# A minibinder on the strand edges of a DUF4265 protein

The surface covered by this minibinder belonged to a DUF4265 domain-containing protein from Streptomyces. It comprised a long strand near the target's N-terminus, a second strand edge rich in acidic residues, and a neighbouring patch of phenylalanines and glutamates. The 73-residue binder paired a strand with each edge and laid its first helix across the patch.

Target sequence: MESQQGATADEVVAVTPVDDGHYLVRLSPGFCRGIAAGDVIAYDERNKSARVVERGGNIAVQVFHARVPADVIESFKGNAATIGGRVDGELESLVVLTFPVRVGFPSIESLLATLPEDGVEWEYGNVFDEQGEPLTWWKDIA

Starting binder sequence: RRRRRRADDPRARFRRDLRYLPRRPGRRRYRLYVPEEVAPEVEPIPLRYDVPDELAAEFAEIKDNIEAVIVVQ

Predicted starting complex, target first:
């Protein structure tokens, strides 16, 4: 009871070791926030937590969907590729996308707006902190 | 340089809606698409995330049923 976190869960993230305790994130996570593919993280195995030590220059987008026809989702994934994005992971109701930051938020958001308004919720994975304030790392990469 | 004041402002933030995760019993296969050329260097690590309080009870029923599967591409 007191030893339990309220609501937490673990996500398996695909990484490559690069130094002692440091890992290159290979794929953007779908649930974890604050990191994306290409980032180098310092990993705390005890707490299962990460601190970004170097940004990889990618934006993670986590798209949750329900009752959207499969062909619509497949077309969306193809359209993401045409603007420079890629699909890193997928559940029945989740598509995880990675975009180089140079693609730009307007292009990413125009793509996302092509999805049905009903049944789709999406969020940036590595753009806002836990308080809903924008991180600022992309401003230094322009 | 006008990057800050254009539509590049990341104010287009939507709430995550974990209600779209399947609620029925059974495993959910979370496919992780790893390029073939880096697959030998990839390993899985568990990373903890917080579930919003308003979704905690609903998510608690499904969180242990998500199984990550490496898909080499």

All structures and binding outcomes described here were computed, and none was checked by experiment. Each candidate was made from the parent sequence, meaning the best design up to that point, and was compared with it.

## The helices and the aromatic patch

The complex between the target and the Y20->W + E43->A candidate was predicted to be about as tight as that of the parent sequence, which was retained. On the binder's first helix, Y20 lay against target F64, H65, A66, G119 and E121. Tryptophan kept most of these neighbours and hydrogen-bonded to target E121, but lost H65 and a backbone bond to target S93. On the second strand, alanine preserved both the backbone pairing with target V15 and the contact with target P17, neither of which needed a carboxylate.

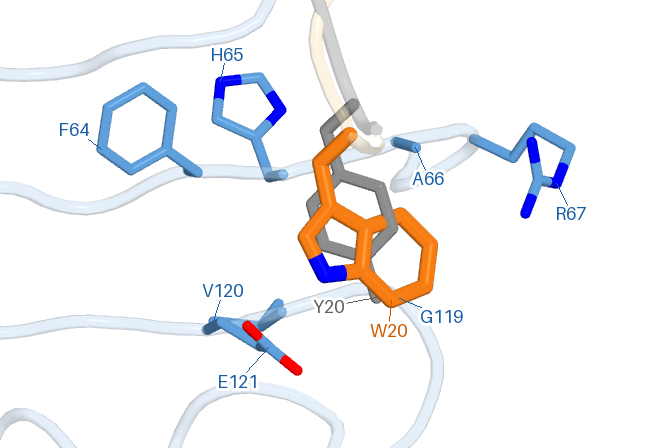
Binder Y20->W near target F64, H65, A66 and E121, with the old side chain in gray, the new one in orange and target residues in blue. Throughout, dashed lines are the polar contacts of just the one model drawn; the text goes by what most predictions agree on, which may be fewer bonds.

As far as binding the target went, K63->M was predicted to be beneficial. The lysine, on the binder's third helix, had only grazed target A9, whereas methionine reached the ring of target F31. A flexible, uncharged side chain suits an aromatic surface, which probably explained the gain. Among other adjustments, binder D17 met target F64 and binder Y30 lost contact with target F31. This candidate became the parent sequence.

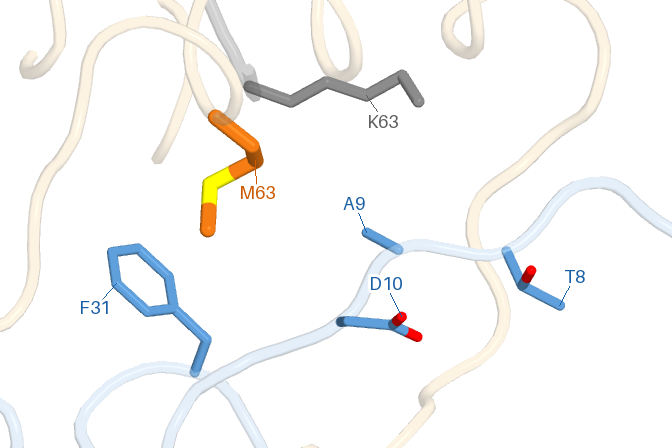
Binder K63->M beside target T8, A9, D10 and F31.

## The paired strands

The Y30->N + E43->Y candidate's affinity was estimated to be far lower than that of the parent sequence. On the binder's first strand, Y30 had rested against target E11, G89, E90 and L91, with hydrogen bonds to E11 and the backbone of target G30. Asparagine retained only L91, and the binder shifted on the target. Tyrosine at binder position 43 kept the same contacts as glutamate, so the missing ring at position 30 was the likelier cause, although the two changes were not separated.

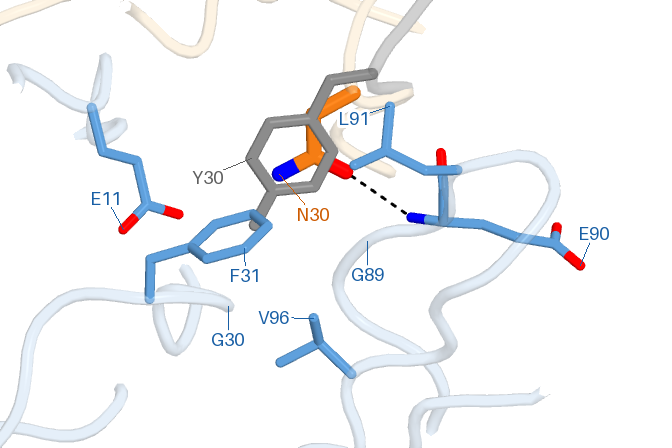
Binder Y30->N among target E11, G30, F31, G89, E90 and L91.

With P46->M included, the binder was expected to track the parent sequence closely. This second-strand position kept its backbone hydrogen bond to target Y43 and its contact with target K48, while the longer side chain also reached target D10 and V12. The extra contact brought no clear advantage, and proline stayed.

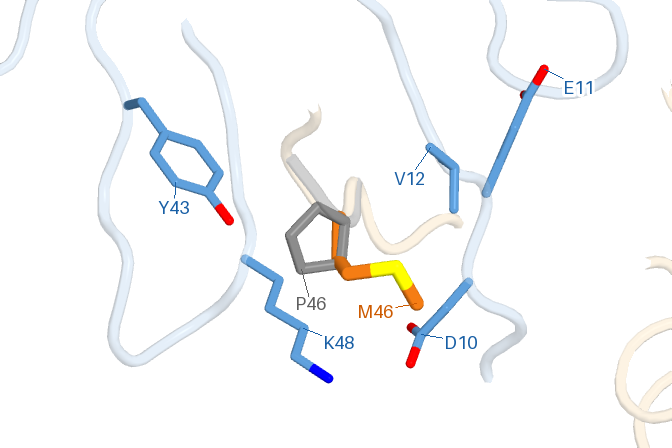
Binder P46->M near target D10, V12, Y43 and K48.

The complex with the L32->G candidate was predicted to be far weaker than that of the parent sequence. Binder L32, in the first strand, had only brushed target V12, L27, D88 and G89, yet with glycine the binder could not be placed reliably. Such light contacts did not explain the loss. Glycine removes nonpolar bulk and loosens the backbone, so it may have destabilized the strand or the binder's fold.

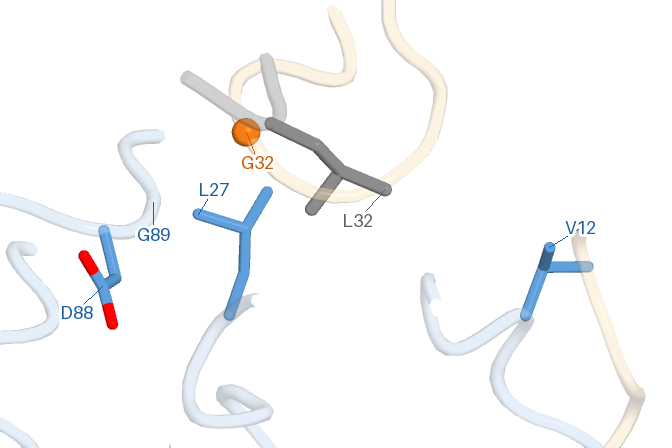
Binder L32->G with target V12, L27, D88 and G89.

For predicted binding, Y30->F was neutral, and the parent sequence stood. Phenylalanine gave up the hydrogen bonds to target E11 and G30, but remained against target G89, E90 and L91 and also touched G30, F31, L94 and V96. Set beside the asparagine result, this suggested that the site valued the aromatic ring more than the hydroxyl.

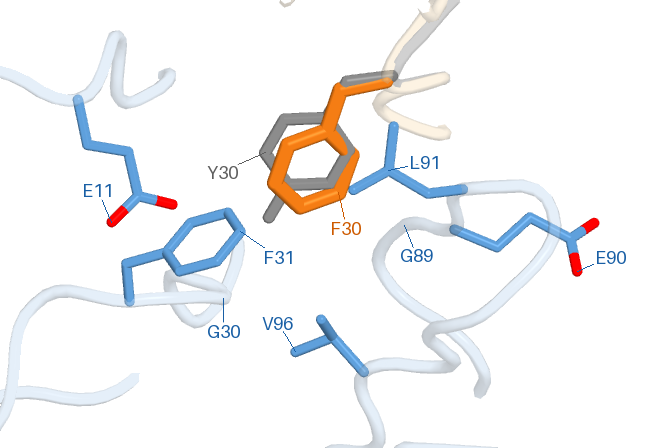
Binder Y30->F among target E11, G30, F31, L91 and V96.

The D50->Q candidate's affinity was estimated to be lower than that of the parent sequence. At the end of the binder's second strand, both residues merely skimmed target A7 and T8, with glutamine also approaching target Q5, so the local contacts offered little explanation. Farther away, binder D17 left target F64 and binder Y20 lost its backbone bond to target S93, while binder P10 gained contacts with target F105, V127 and F128.

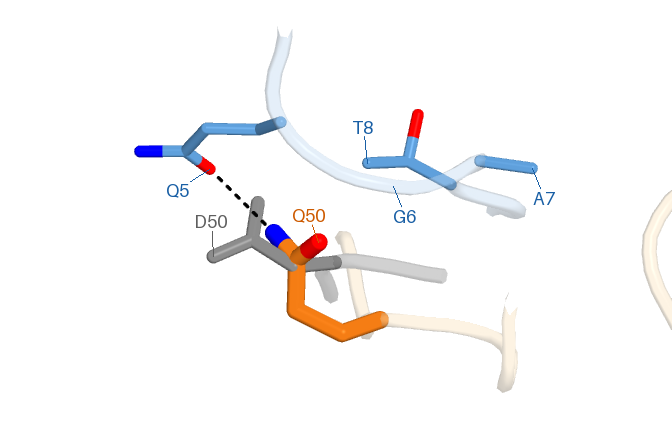
Binder D50->Q beside target Q5, G6, A7 and T8.

With Y33->P + E41->S included, the binder was expected to underperform the parent sequence by a wide margin. Binder Y33 had stretched along target V87 to E90, pairing its backbone with D88 and hydrogen-bonding to E90. Proline, which lacks the amide hydrogen used in strand pairing, kept only a contact with D88. On the second helix, serine added a hydrogen bond to target T16 but forfeited the salt bridge from binder E41 to target R26. Either loss could have contributed.

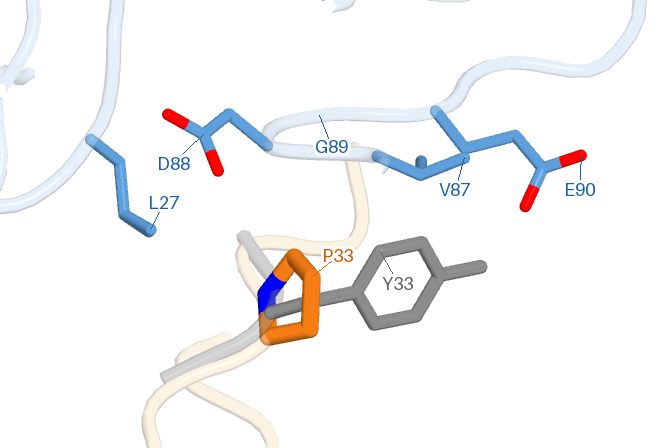
Binder Y33->P with target L27, V87, D88, G89 and E90.

The I45->Q candidate was predicted to form a much weaker complex than the parent sequence did. On the binder's second strand, I45 had paired its backbone with target V13 and set its side chain against target V15 and Y43. The glutamine variant found no dependable placement. A branched, nonpolar residue favors strand geometry and suits those neighbours, and glutamine probably served less well on both counts.

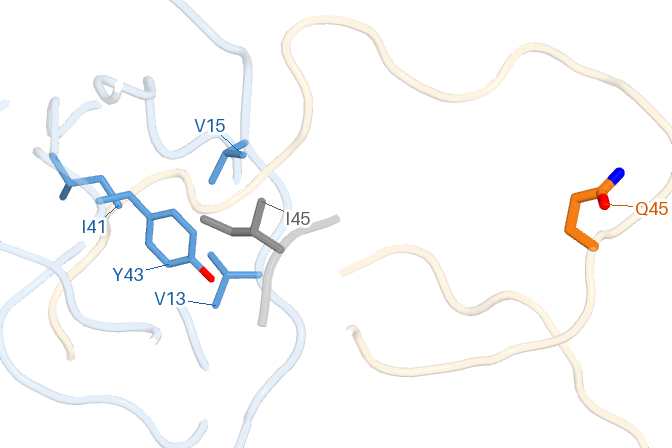
Binder I45->Q, laid onto the parent sequence's pose, with target V13, V15, I41 and Y43.

## Around target F31 and R26

As far as binding went, R3->K + Y49->F was computed to be neutral, and neither change was kept. In the binder's N-terminal loop, R3 had touched target W122, whereas lysine found no lasting partner. On the second strand, phenylalanine preserved the backbone pairing with target A9 and the contacts with target A9, F31 and C32, adding D10 and E11. Elsewhere, binder R28 gained a salt bridge to target E92, and binder R16 lost one to target E123.

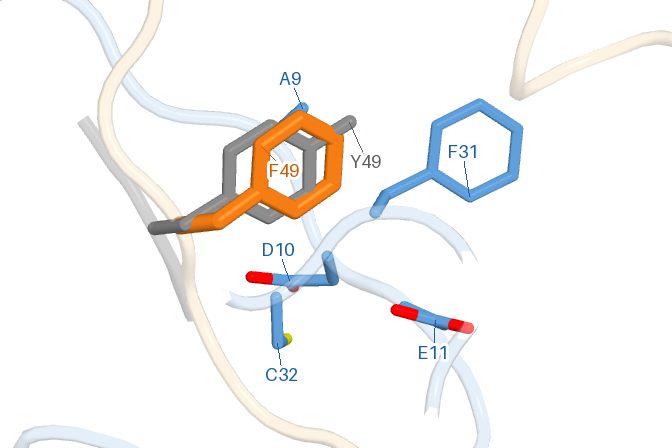
Binder Y49->F among target A9, D10, E11, F31 and C32.

The P46->R + Y49->F candidate's affinity was estimated to be close to that of the parent sequence, which again stood. Arginine formed a salt bridge with target D10 but also brought its charge near target K48, so attraction and repulsion may have offset each other. Binder F49 made the same contacts as in the previous candidate, while binder V51 lost its hold on target A7 and T8.

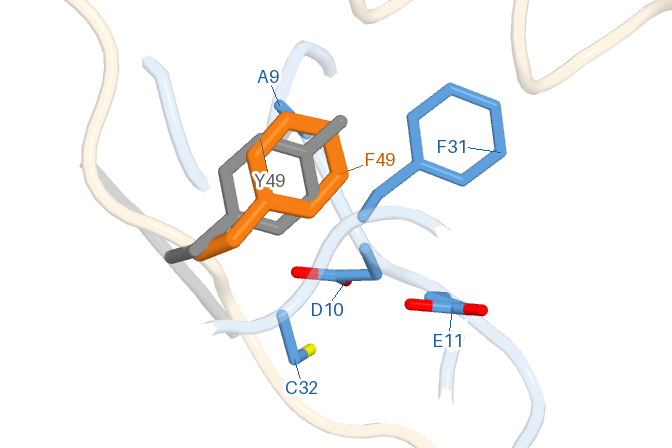
Binder Y49->F beside target A9 to E11, F31 and C32.

With V38->I + M63->R included, the binder was expected to underperform the parent sequence. Isoleucine on the second helix touched target R26, as valine had. Arginine at position 63 abandoned target F31 for a contact with target A9 and a hydrogen bond to the backbone of target T8. Binder R16 also lost its interactions with target E121 and E123. The result fitted a preference for methionine over a charged residue beside F31, though a cost from isoleucine could not be excluded.

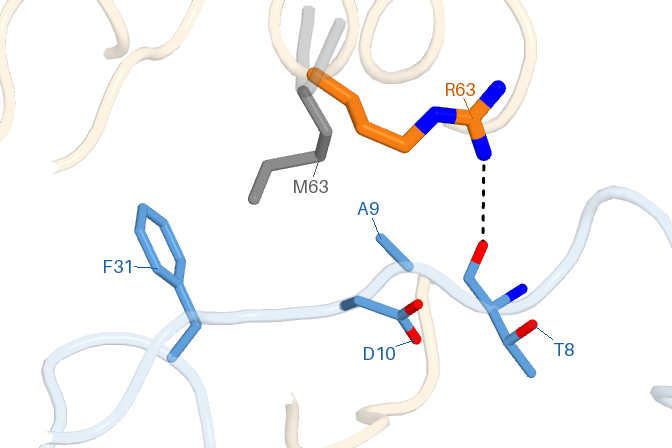
Binder M63->R near target T8, A9, D10 and F31.

The complex with the E41->R + I66->K candidate was predicted to be far less tight than that of the parent sequence. Arginine kept the backbone bond to target T16, but reversing the charge removed the salt bridge to target R26. On the binder's third strand, I66 had leaned on target L91, whereas lysine made no persistent contact. The binder also shifted, and the loss could not be assigned to one change.

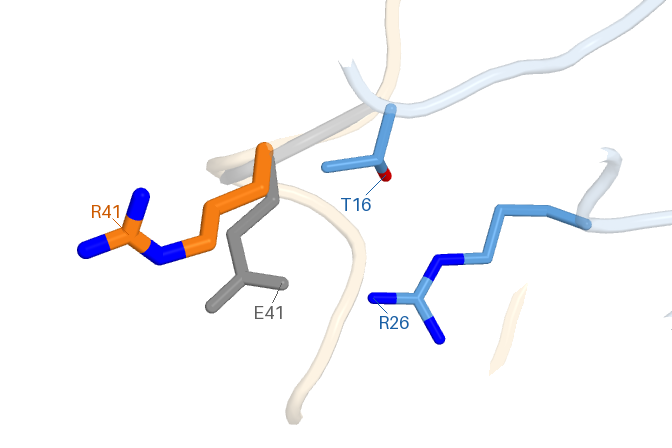
Binder E41->R with target T16 and R26.

Taken alone, Y49->F was neutral for predicted binding and was not carried forward. The backbone again paired with target A9, and the residue stayed against target F31 and C32 while adding D10 and E11. In agreement with both paired candidates, this indicated that the hydroxyl at binder position 49 was dispensable.

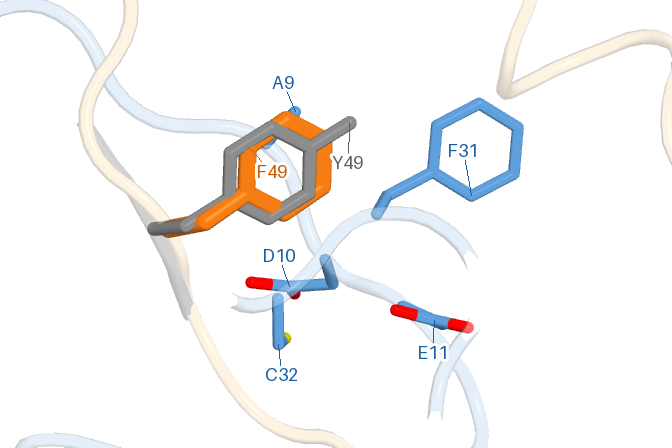
Binder Y49->F with target A9, D10, E11, F31 and C32.

## The first helix and the loop before it

The R13->Q candidate's affinity was estimated to be lower than that of the parent sequence. Binder R13, on the first helix, had lain against target R33 despite their like charges and donated a hydrogen bond to the backbone of target F31. Glutamine lost both interactions and only grazed target E123, while binder D17 left target F64. Arginine's reach and bonding apparently outweighed any repulsion.

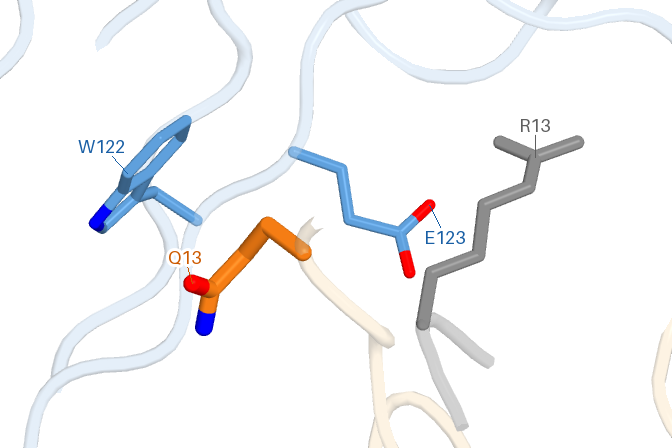
Binder R13->Q, with the old binder laid onto the new pose, near target W122 and E123.

With A7->G + D17->Y included, the binder was expected to outbind the parent sequence. In the N-terminal loop, binder A7 had lacked a stable partner, whereas glycine made a backbone hydrogen bond to target E123. On the first helix, D17 had touched only target F64, but tyrosine spanned target F31 and F64, replacing a charge with a ring among aromatic neighbours. New salt bridges joined binder R5 to target E109 and binder R16 to target E121. Loop flexibility and aromatic packing were both plausible causes, and both changes were kept.

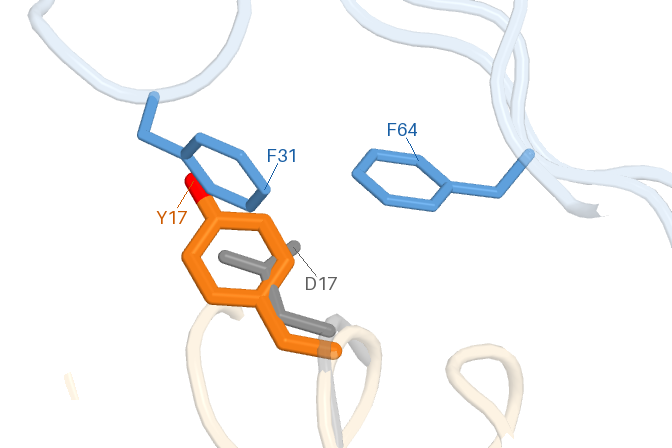
Binder D17->Y with target F31 and F64.

## The interface as a whole

The best design carried K63->M + A7->G + D17->Y. It was predicted to bind far better than the starting design, and its interface was modelled with confidence.

Final binder sequence: RRRRRRGDDPRARFRRYLRYLPRRPGRRRYRLYVPEEVAPEVEPIPLRYDVPDELAAEFAEIMDNIEAVIVVQ

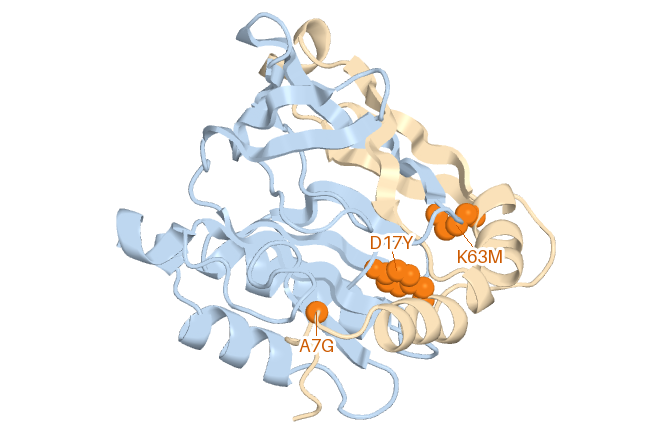
The whole final complex, with the target in pale blue, the binder in pale orange and the side chains that differ from the start as orange spheres.

The predictions favored a binder that paired with both target edges, through binder R31 and Y33 on one and binder positions 43, 45, 47 and 49 on the other. Along those strands they favored an aromatic ring at position 30, leucine at 32 and the branched, nonpolar isoleucine at 45. Tyrosine and phenylalanine served about equally at 30 and 49. Over target F31 and F64, they favored methionine at binder position 63 and tyrosine at 17, the latter tested only together with glycine at 7. They also favored keeping binder R13 and, on evidence from paired changes alone, an acid at 41 facing target R26 and a nonpolar residue at 66 facing target L91.

The predictions disfavored glycine at binder position 32, glutamine at 13, 45 or 50, and the candidates with asparagine at 30, proline at 33 or a positive charge at 41, 63 or 66. Added contacts alone, as at position 46, earned no clear gain. The preferred designs left the strand pairing intact and covered the target's phenylalanines with nonpolar or aromatic side chains.